Client: What is the target, and where does the binder sit?

Consultant: It is CyaY, a bacterial iron donor protein. The site spans a face of its beta sheet, with neighbouring loops and a short helical turn. A 72-residue minibinder lays two helices against it. All structures and binding outcomes here are computed, not measured.

Client: The target sequence is: MHMEEKEYRQVVDQTFKTIERAFDGVDPDVAEFEFSQGAVTILFSDKSRCILSTQPSVRQIWLAAASRGIAHHFDYNGKTSQWVDDKGKGVELTSYLRSLVRESVGVELNL

The starting binder, our first baseline, is: NPKIEALKRGVEAVHRLAKPLTDPYSDEIEELRARGDLAGAERARKEWVSIMAALYGIQDAMKAEIKRLESQ

Computed backbone of the complex, before any changes:
Amino acid sequence: MHMEEKEYRQVVDQTFKTIERAFDGVDPDVAEFEFSQGAVTILFSDKSRCILSTQPSVRQIWLAAASRGIAHHFDYNGKTSQWVDDKGKGVELTSYLRSLVRESVGVELNL
Amino acid sequence: NPKIEALKRGVEAVHRLAKPLTDPYSDEIEELRARGDLAGAERARKEWVSIMAALYGIQDAMKAEIKRLESQ
Repeated sequence: MHMEEKEYRQVVDQTFKTIERAFDGVDPDVAEFEFSQGAVTILFSDKSRCILSTQPSVRQIWLAAASRGIAHHFDYNGKTSQWVDDKGKGVELTSYLRSLVRESVGVELNL
Repeated sequence: NPKIEALKRGVEAVHRLAKPLTDPYSDEIEELRARGDLAGAERARKEWVSIMAALYGIQDAMKAEIKRLESQ
């Protein structure tokens, strides 16, 4: 099922805002959240980055995790309200991000 | 402002390039980890990071110029 662009933009905006709120209580010296120019950058204390960006033409969120050397491409599942990888590996965006942040800096995100 | 708009397009273009440039490296890292070759996987991860650092260095420069222009 192909999402309309307006719906895609709304779901992405809600997703990025939810992630932003999860960082509200996190010490910026430990992990810093920045949203600008349509992308999220999370900068960890070891200087590695996790970047979430949009790919509207395919209705995806792209995530690149420098500490793991992996990029994930997430499709939105409207039935579960989850972003899930496009390779059938069962990687879900918010679970992945919680795991990544915990492993990187020992912080449990409230996602 | 046409400079800001061009810079915004540049930031987006870096995101579009990142996937095809780094996917082969990510696939290699995953294969090496699956085989238990952790030393090889770590070498491949460093290559991945080098490519990403170059891409995001260019993007960071464009974002900084956008901020400078927006403050005028």

The first step is I29Y with E30H, in binder helix 1. Ile29 rests on target Gly69, and Glu30 forms a salt bridge with target Lys89. Is this variant going to bind worse?

Consultant: Yes, it is predicted to bind worse. No reliable pose emerges, so its contacts are unknown. Histidine gives up the negative charge, and tyrosine may be too bulky against the glycine.

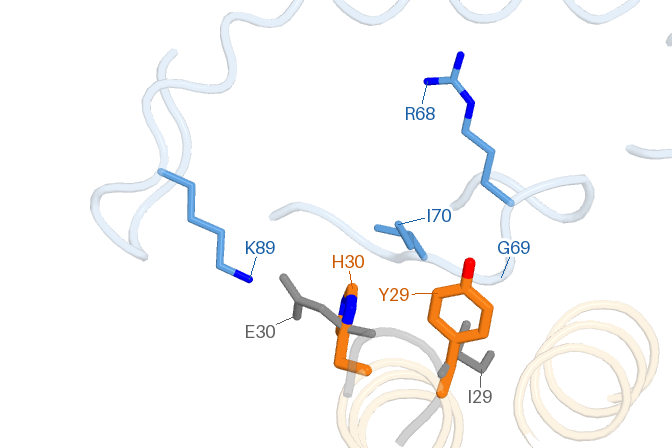
I29Y and E30H overlaid on the baseline pose near target Gly69 and Lys89, with old side chains gray, new ones orange and target residues blue. Throughout, dashed lines are the polar contacts of just the one model drawn; the text counts only contacts that most of the models share.

Client: Next come I29H, R33W and, in helix 2, I66L. Ile29 meets target Gly69, Arg33 hydrogen-bonds to target Arg68's backbone, and Ile66 grazes target Gln37. Do these substitutions strengthen binding?

Consultant: No, predicted binding gets weaker, and the binder's placement is uncertain. Tryptophan probably cannot copy arginine's flexible reach to the backbone, though the other substitutions may contribute.

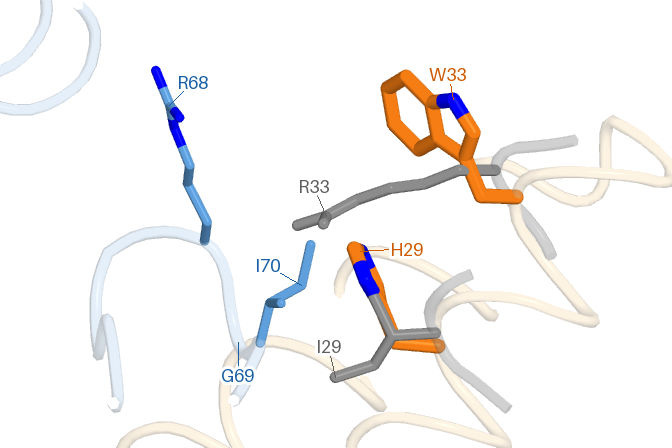
R33W and I29H overlaid near target Arg68, Gly69 and Ile70.

Client: E30R and R33D alter the partners of target Lys89 and Arg68, while Y56F alters a helix 2 ring lying on target Ile51. Would this variant lose grip?

Consultant: Yes, its modelled grip would loosen. It has no dependable pose. Both charges are reversed, and arginine facing target Lys89 plausibly turns attraction into repulsion.

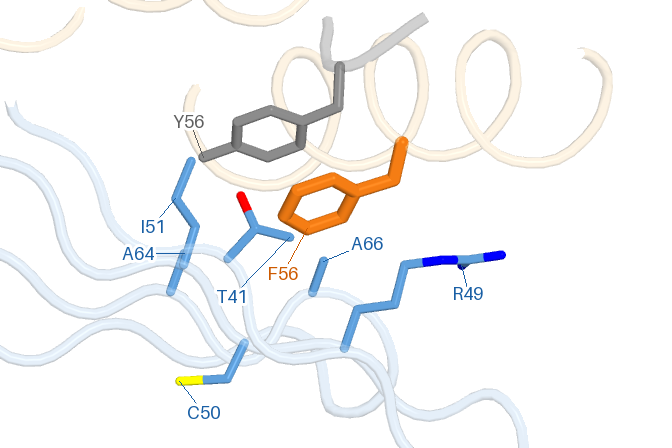
Y56F near target Thr41, Arg49 and Ile51.

Client: Take D23S, W48V and D60E. Asp23 skims target Ala71 and His73. In helix 2, Trp48 covers target Ala64, Ala65, Ala66, Gly69 and Ile70, and Asp60 pairs with target Arg49. This set would impair recognition. True?

Consultant: True, recognition is predicted to suffer, with no clear docking. Glutamate keeps the charge, so a likelier cause is valine covering much less nonpolar surface than tryptophan.

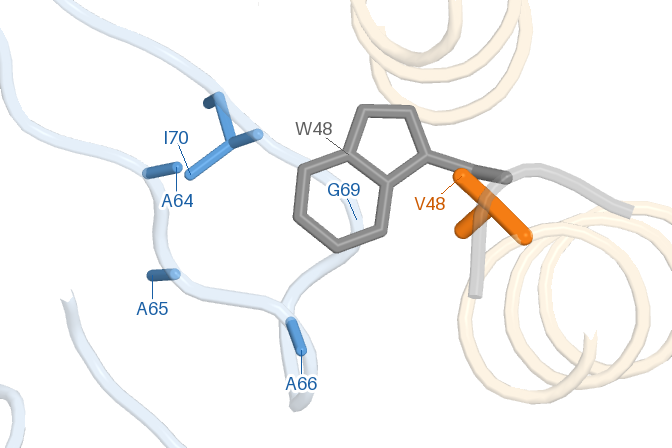
W48V near target Ala64, Ala66, Gly69 and Ile70.

Client: Now P24A and R45M. Pro24 has no lasting target contact, while Arg45, in helix 2, hydrogen-bonds to target Ala66's backbone and leans on target Arg68. Gain, loss or no change?

Consultant: A predicted loss, with the pose unresolved. Methionine cannot donate that hydrogen bond, and removing proline might also alter the binder's local shape.

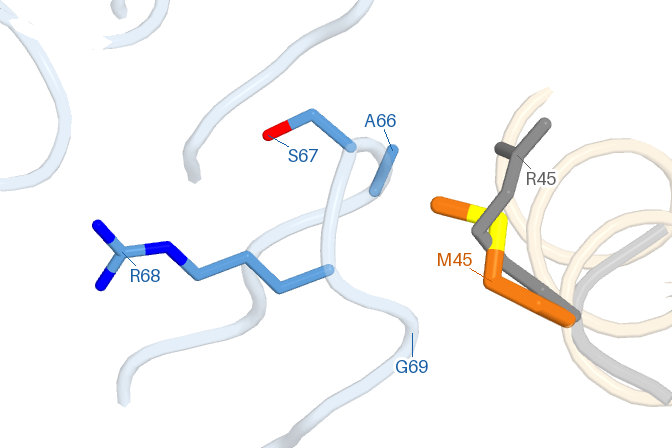
R45M overlaid near target Ala66, Ser67 and Arg68.

Client: Suppose R45M comes with D23N instead, changing the aspartate that brushes target Ala71 and His73. Is that worse than the baseline?

Consultant: Yes, worse in the prediction, and again without a trustworthy pose. Sharing R45M with the previous step casts suspicion on it, although it never appears alone.

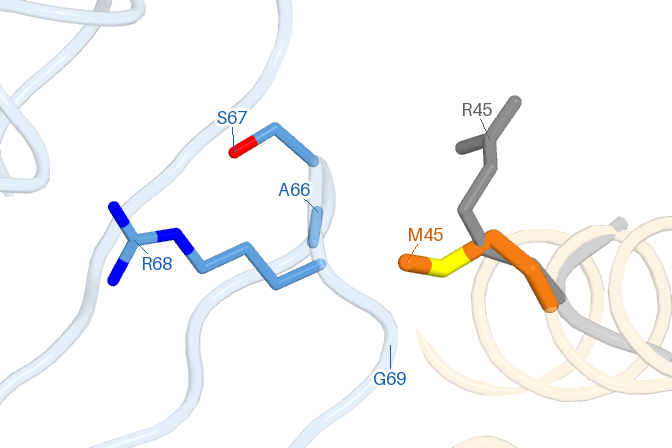
R45M overlaid beside target Ala66 through Gly69.

Client: K8V replaces a helix 1 lysine just touching target Gln37, and R33V removes the arginine bonded to target Arg68. Is this going to bind worse?

Consultant: Yes, it is expected to. The complex is too uncertain to read, but valine's side chain cannot hydrogen-bond and is a modest helix former, and either could matter.

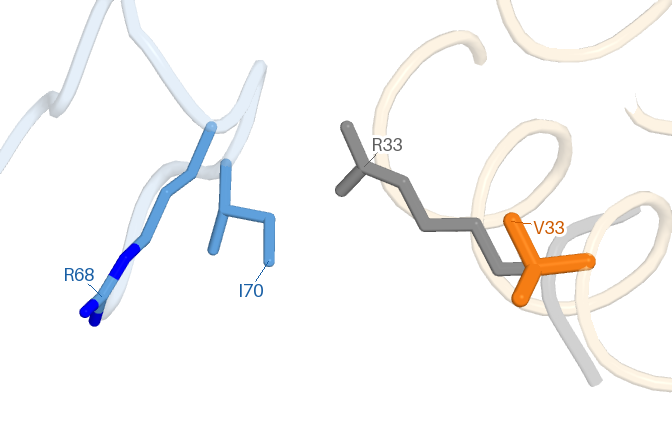
R33V overlaid near target Arg68 and Ile70.

Client: Consider R16L, I29Q and R45H. Arg16 lightly meets target Gln55 and Trp62, Ile29 sits on target Gly69, and Arg45 bonds to target Ala66. Does binding strengthen?

Consultant: No, computed binding weakens, and no firm arrangement appears. Histidine may fall short of the backbone, while glutamine makes a nonpolar contact polar.

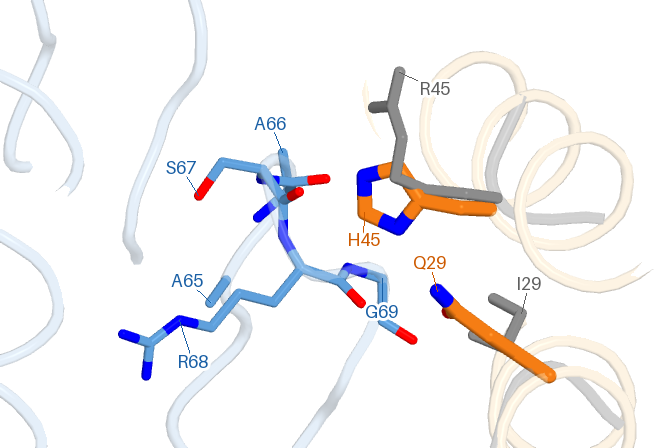
R45H and I29Q overlaid near target Ala66, Arg68 and Gly69.

Client: With K8L and R45V, changing the light touch on target Gln37 and the bond to target Ala66, would the binder lose grip?

Consultant: Yes, its predicted grip would loosen, leaving its position unclear. Methionine, histidine and valine at binder position 45 all accompany losses, suggesting that arginine's reach and hydrogen bonding matter.

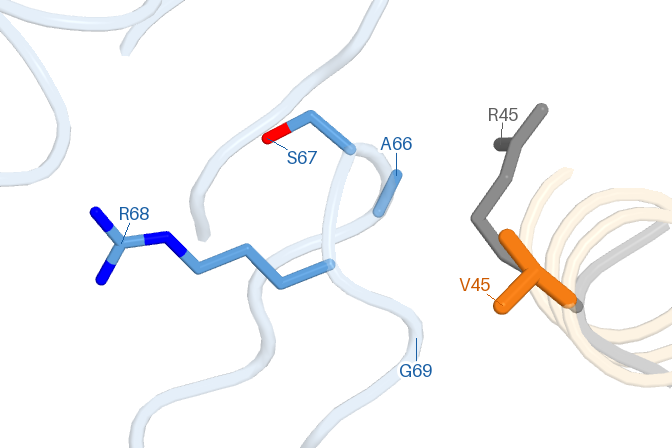
R45V overlaid near target Ala66, Ser67 and Arg68.

Client: I29W, R33V and D60W replace the partners of target Gly69, Arg68 and Arg49. Recognition would be impaired. True?

Consultant: True, as modelled, and no convincing pose forms. The new side chains cannot keep the backbone bond from position 33 or the salt bridge from 60, and the tryptophans may crowd the interface.

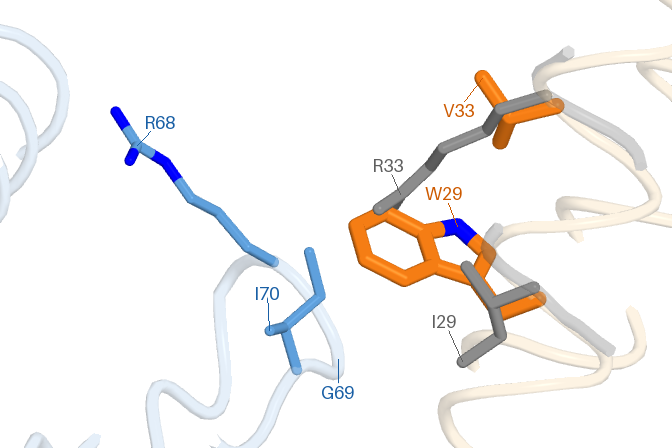
I29W and R33V overlaid near target Arg68, Gly69 and Ile70.

Client: Next are D23T, Y56I and K67E. Asp23 grazes target Ala71 and His73, Tyr56 lies on target Ile51, and Lys67 has no regular target partner. Gain, loss or no change?

Consultant: Essentially no predicted change, so the start remains the baseline. Ile56 meets target Arg49 and Ile51, while Thr23 and Glu67 make no stable contact. The binder shifts, bringing its Val11, Ala18 and Val49 against target Gln37, Trp62 and Ser67, respectively. Its Ser26 and Arg45 lose their backbone bonds, and Ile29 leaves target Gly69. These effects may cancel.

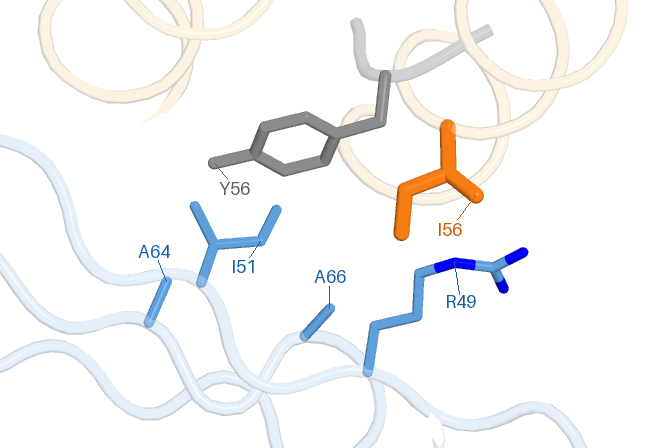
Y56I near target Arg49 and Ile51.

Client: What about D23T, S26N and E31D, all in helix 1? Asp23 skims target Ala71 and His73, Ser26 bonds to target Gly69's backbone and touches target Ile70, and Glu31 has no persistent contact. Does this strengthen binding?

Consultant: Yes, predicted binding strengthens, and this becomes the baseline. Asn26 rests on target Ala71 and bonds to its backbone, while Thr23 brushes target His73. The pose moves: binder Val11 meets target Gln37, Lys19 bonds to target Thr54's backbone, and Asp27 pairs with target Lys87. Binder Lys19 leaves target His73, Trp48 leaves target Ala65, and Arg45 loses its bond to target Ala66. The new seating may explain the gain, but no single substitution can be credited.

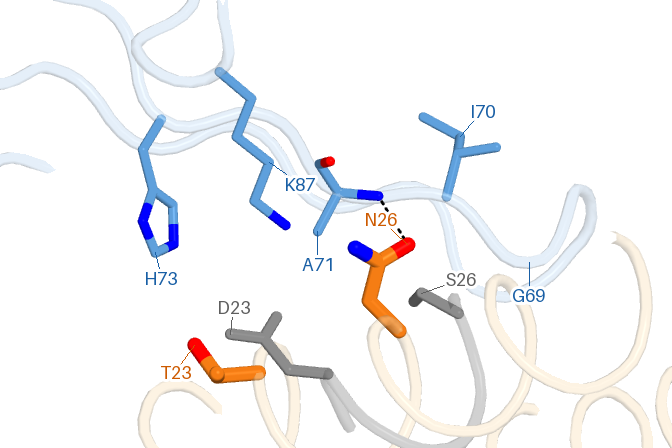
S26N and D23T near target Gly69, Ala71, His73 and Lys87.

Client: Now K19L, R45A and W48F. Lys19 bonds to target Thr54 and lies on target Trp62, Arg45 bonds to target Ser67's backbone, and Trp48 covers target Ala66, Gly69 and Ile70. Would the binder lose grip?

Consultant: Yes, its modelled grip would loosen sharply, with no reliable placement. Leucine and alanine cannot supply those hydrogen bonds, and phenylalanine is a smaller cover, so both helices probably lose support.

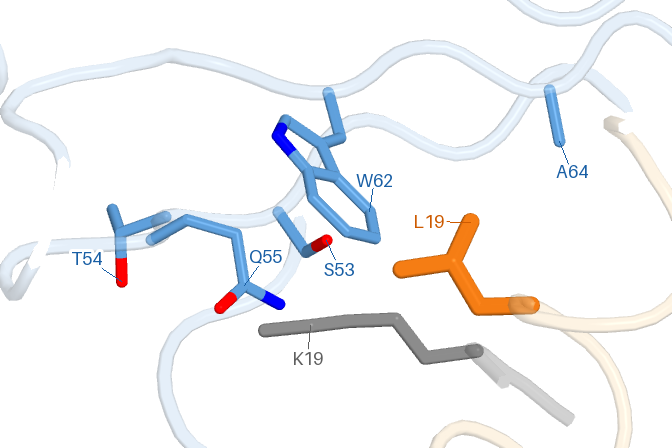
K19L near target Thr54 and Trp62.

Client: E12N changes a helix 1 glutamate resting on target Gln37, and N26S replaces the asparagine bonded to target Ala71. This would impair recognition. True?

Consultant: Not true; predicted recognition improves greatly, and both substitutions join the baseline. Asn12 bonds to target Gln37's backbone, and binder His15 gains a bond to target Ser36's backbone. Ser26 still touches target Ala71, without the hydrogen bond. A neutral amide at 12 can donate a bond that glutamate cannot, and serine may fit this pose more easily, but their shares are unknown.

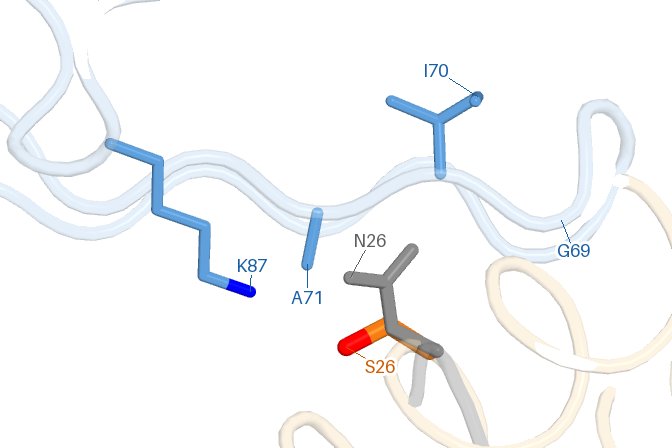
N26S near target Ile70, Ala71 and Lys87.

Client: Take H15Y and R33E. His15 has that bond to target Ser36 and rests on target Ala39, while Arg33 bonds to target Arg68's backbone. Gain, loss or no change?

Consultant: A large predicted loss, with no settled pose. Tyrosine may overfill histidine's space, and glutamate cannot donate a hydrogen bond to a backbone carbonyl.

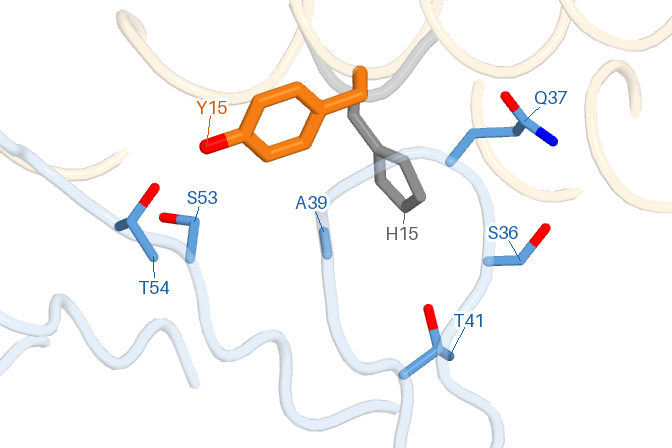
H15Y overlaid near target Ser36, Gln37 and Ala39.

Client: Then P20S, S26N and A34E. Ser26 touches target Ala71, while Pro20 and Ala34 have no consistent target contact. Is this worse than the baseline?

Consultant: Yes, far worse by prediction. Asn26 regains its backbone bond to target Ala71, and Ser20 and Glu34 remain without steady partners. The contacts do not explain the drop.

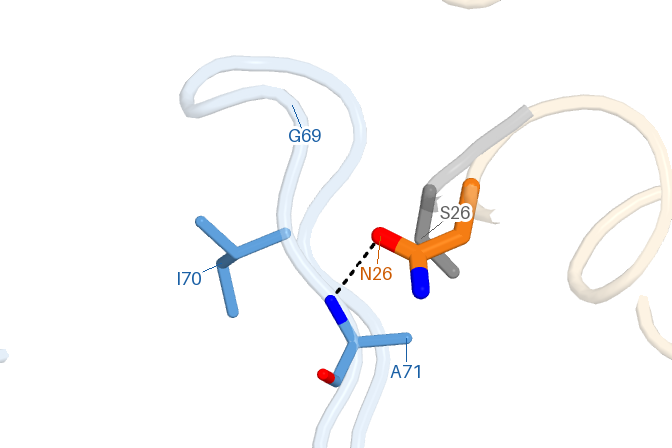
S26N near target Gly69, Ile70 and Ala71.

Client: Consider K19R, S26D and E30K. Lys19 engages target Thr54 and Trp62, Ser26 meets target Ala71, and Glu30 now pairs with target Lys87 and Lys89. Is this going to bind worse?

Consultant: Yes, it is predicted to bind much worse, and its docking is uncertain. Lys30 would likely repel those lysines, though the bulkier Arg19 or charged Asp26 could also interfere.

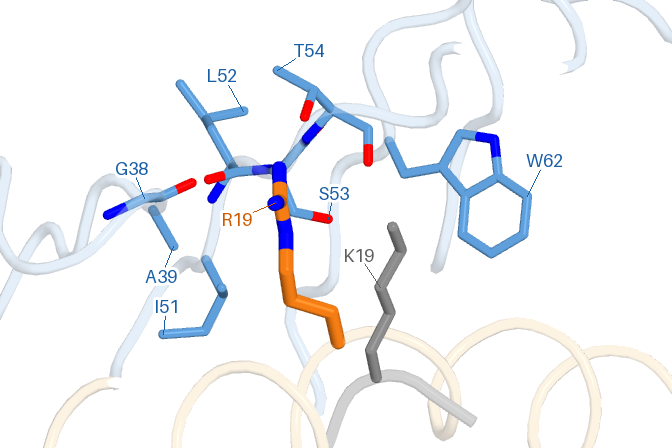
K19R overlaid near target Ser53, Thr54 and Trp62.

Client: K19Q and R45D replace the residues bonded to target Thr54 and Ser67, and V49H changes a helix 2 valine against target Ala66. Does binding strengthen?

Consultant: No, expected binding gets far weaker, without a credible pose. The shorter side chains at 19 and 45 probably miss their backbone partners, and histidine may fit poorly against alanine.

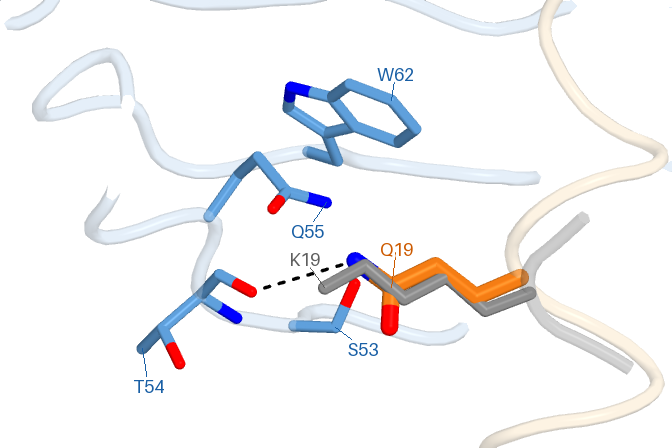
K19Q near target Thr54, Gln55 and Trp62.

Client: Which design is best overall?

Consultant: The one carrying E12N, D23T and E31D, with Ser26 restored. It is predicted to bind far better than the start, with a confidently modelled interface. Its sequence is: NPKIEALKRGVNAVHRLAKPLTTPYSDEIEDLRARGDLAGAERARKEWVSIMAALYGIQDAMKAEIKRLESQ

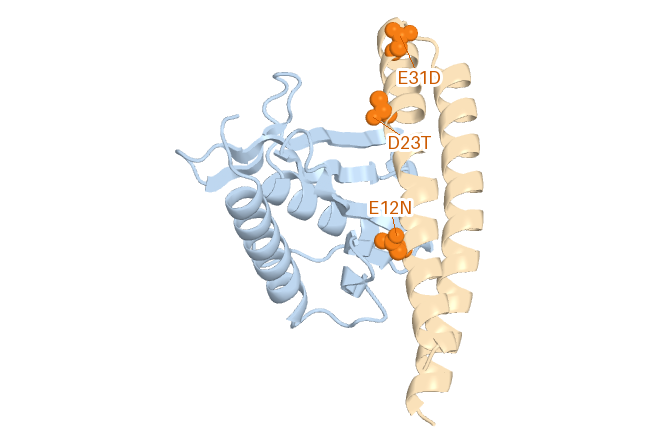
The final complex, with the target pale blue, the binder pale orange and side chains differing from the start as orange spheres.

Client: So what does this target want from a binder?

Consultant: The predictions favor hydrogen bonds to its exposed backbone. Binder Asn12, His15, Lys19, Arg33 and Arg45 reach target Gln37, Ser36, Thr54, Arg68 and Ser67, respectively.

They also favor nonpolar cover: broad Trp48, flanked by Ile29 and Val49, over the target's Ala66, Gly69 and Ile70 patch. Binder Tyr56 lies on target Arg49 and Ile51, where isoleucine also seems tolerated. Small Ser26 appears to suit target Ala71 in the final pose, although asparagine there accompanies an earlier gain.

Opposite charges complete the interface. Binder Asp27 and Glu30 face target Lys87, with Glu30 also reaching target Lys89. Binder Asp60 pairs with target Arg49, and binder Lys63 with target Glu34.

Because the substitutions come in groups, individual preferences remain inferences. Still, the predictions argue against a positive charge at binder position 30, shrinking Trp48, bulky or polar replacements for Ile29, and exchanging His15, Lys19, Arg33 or Arg45.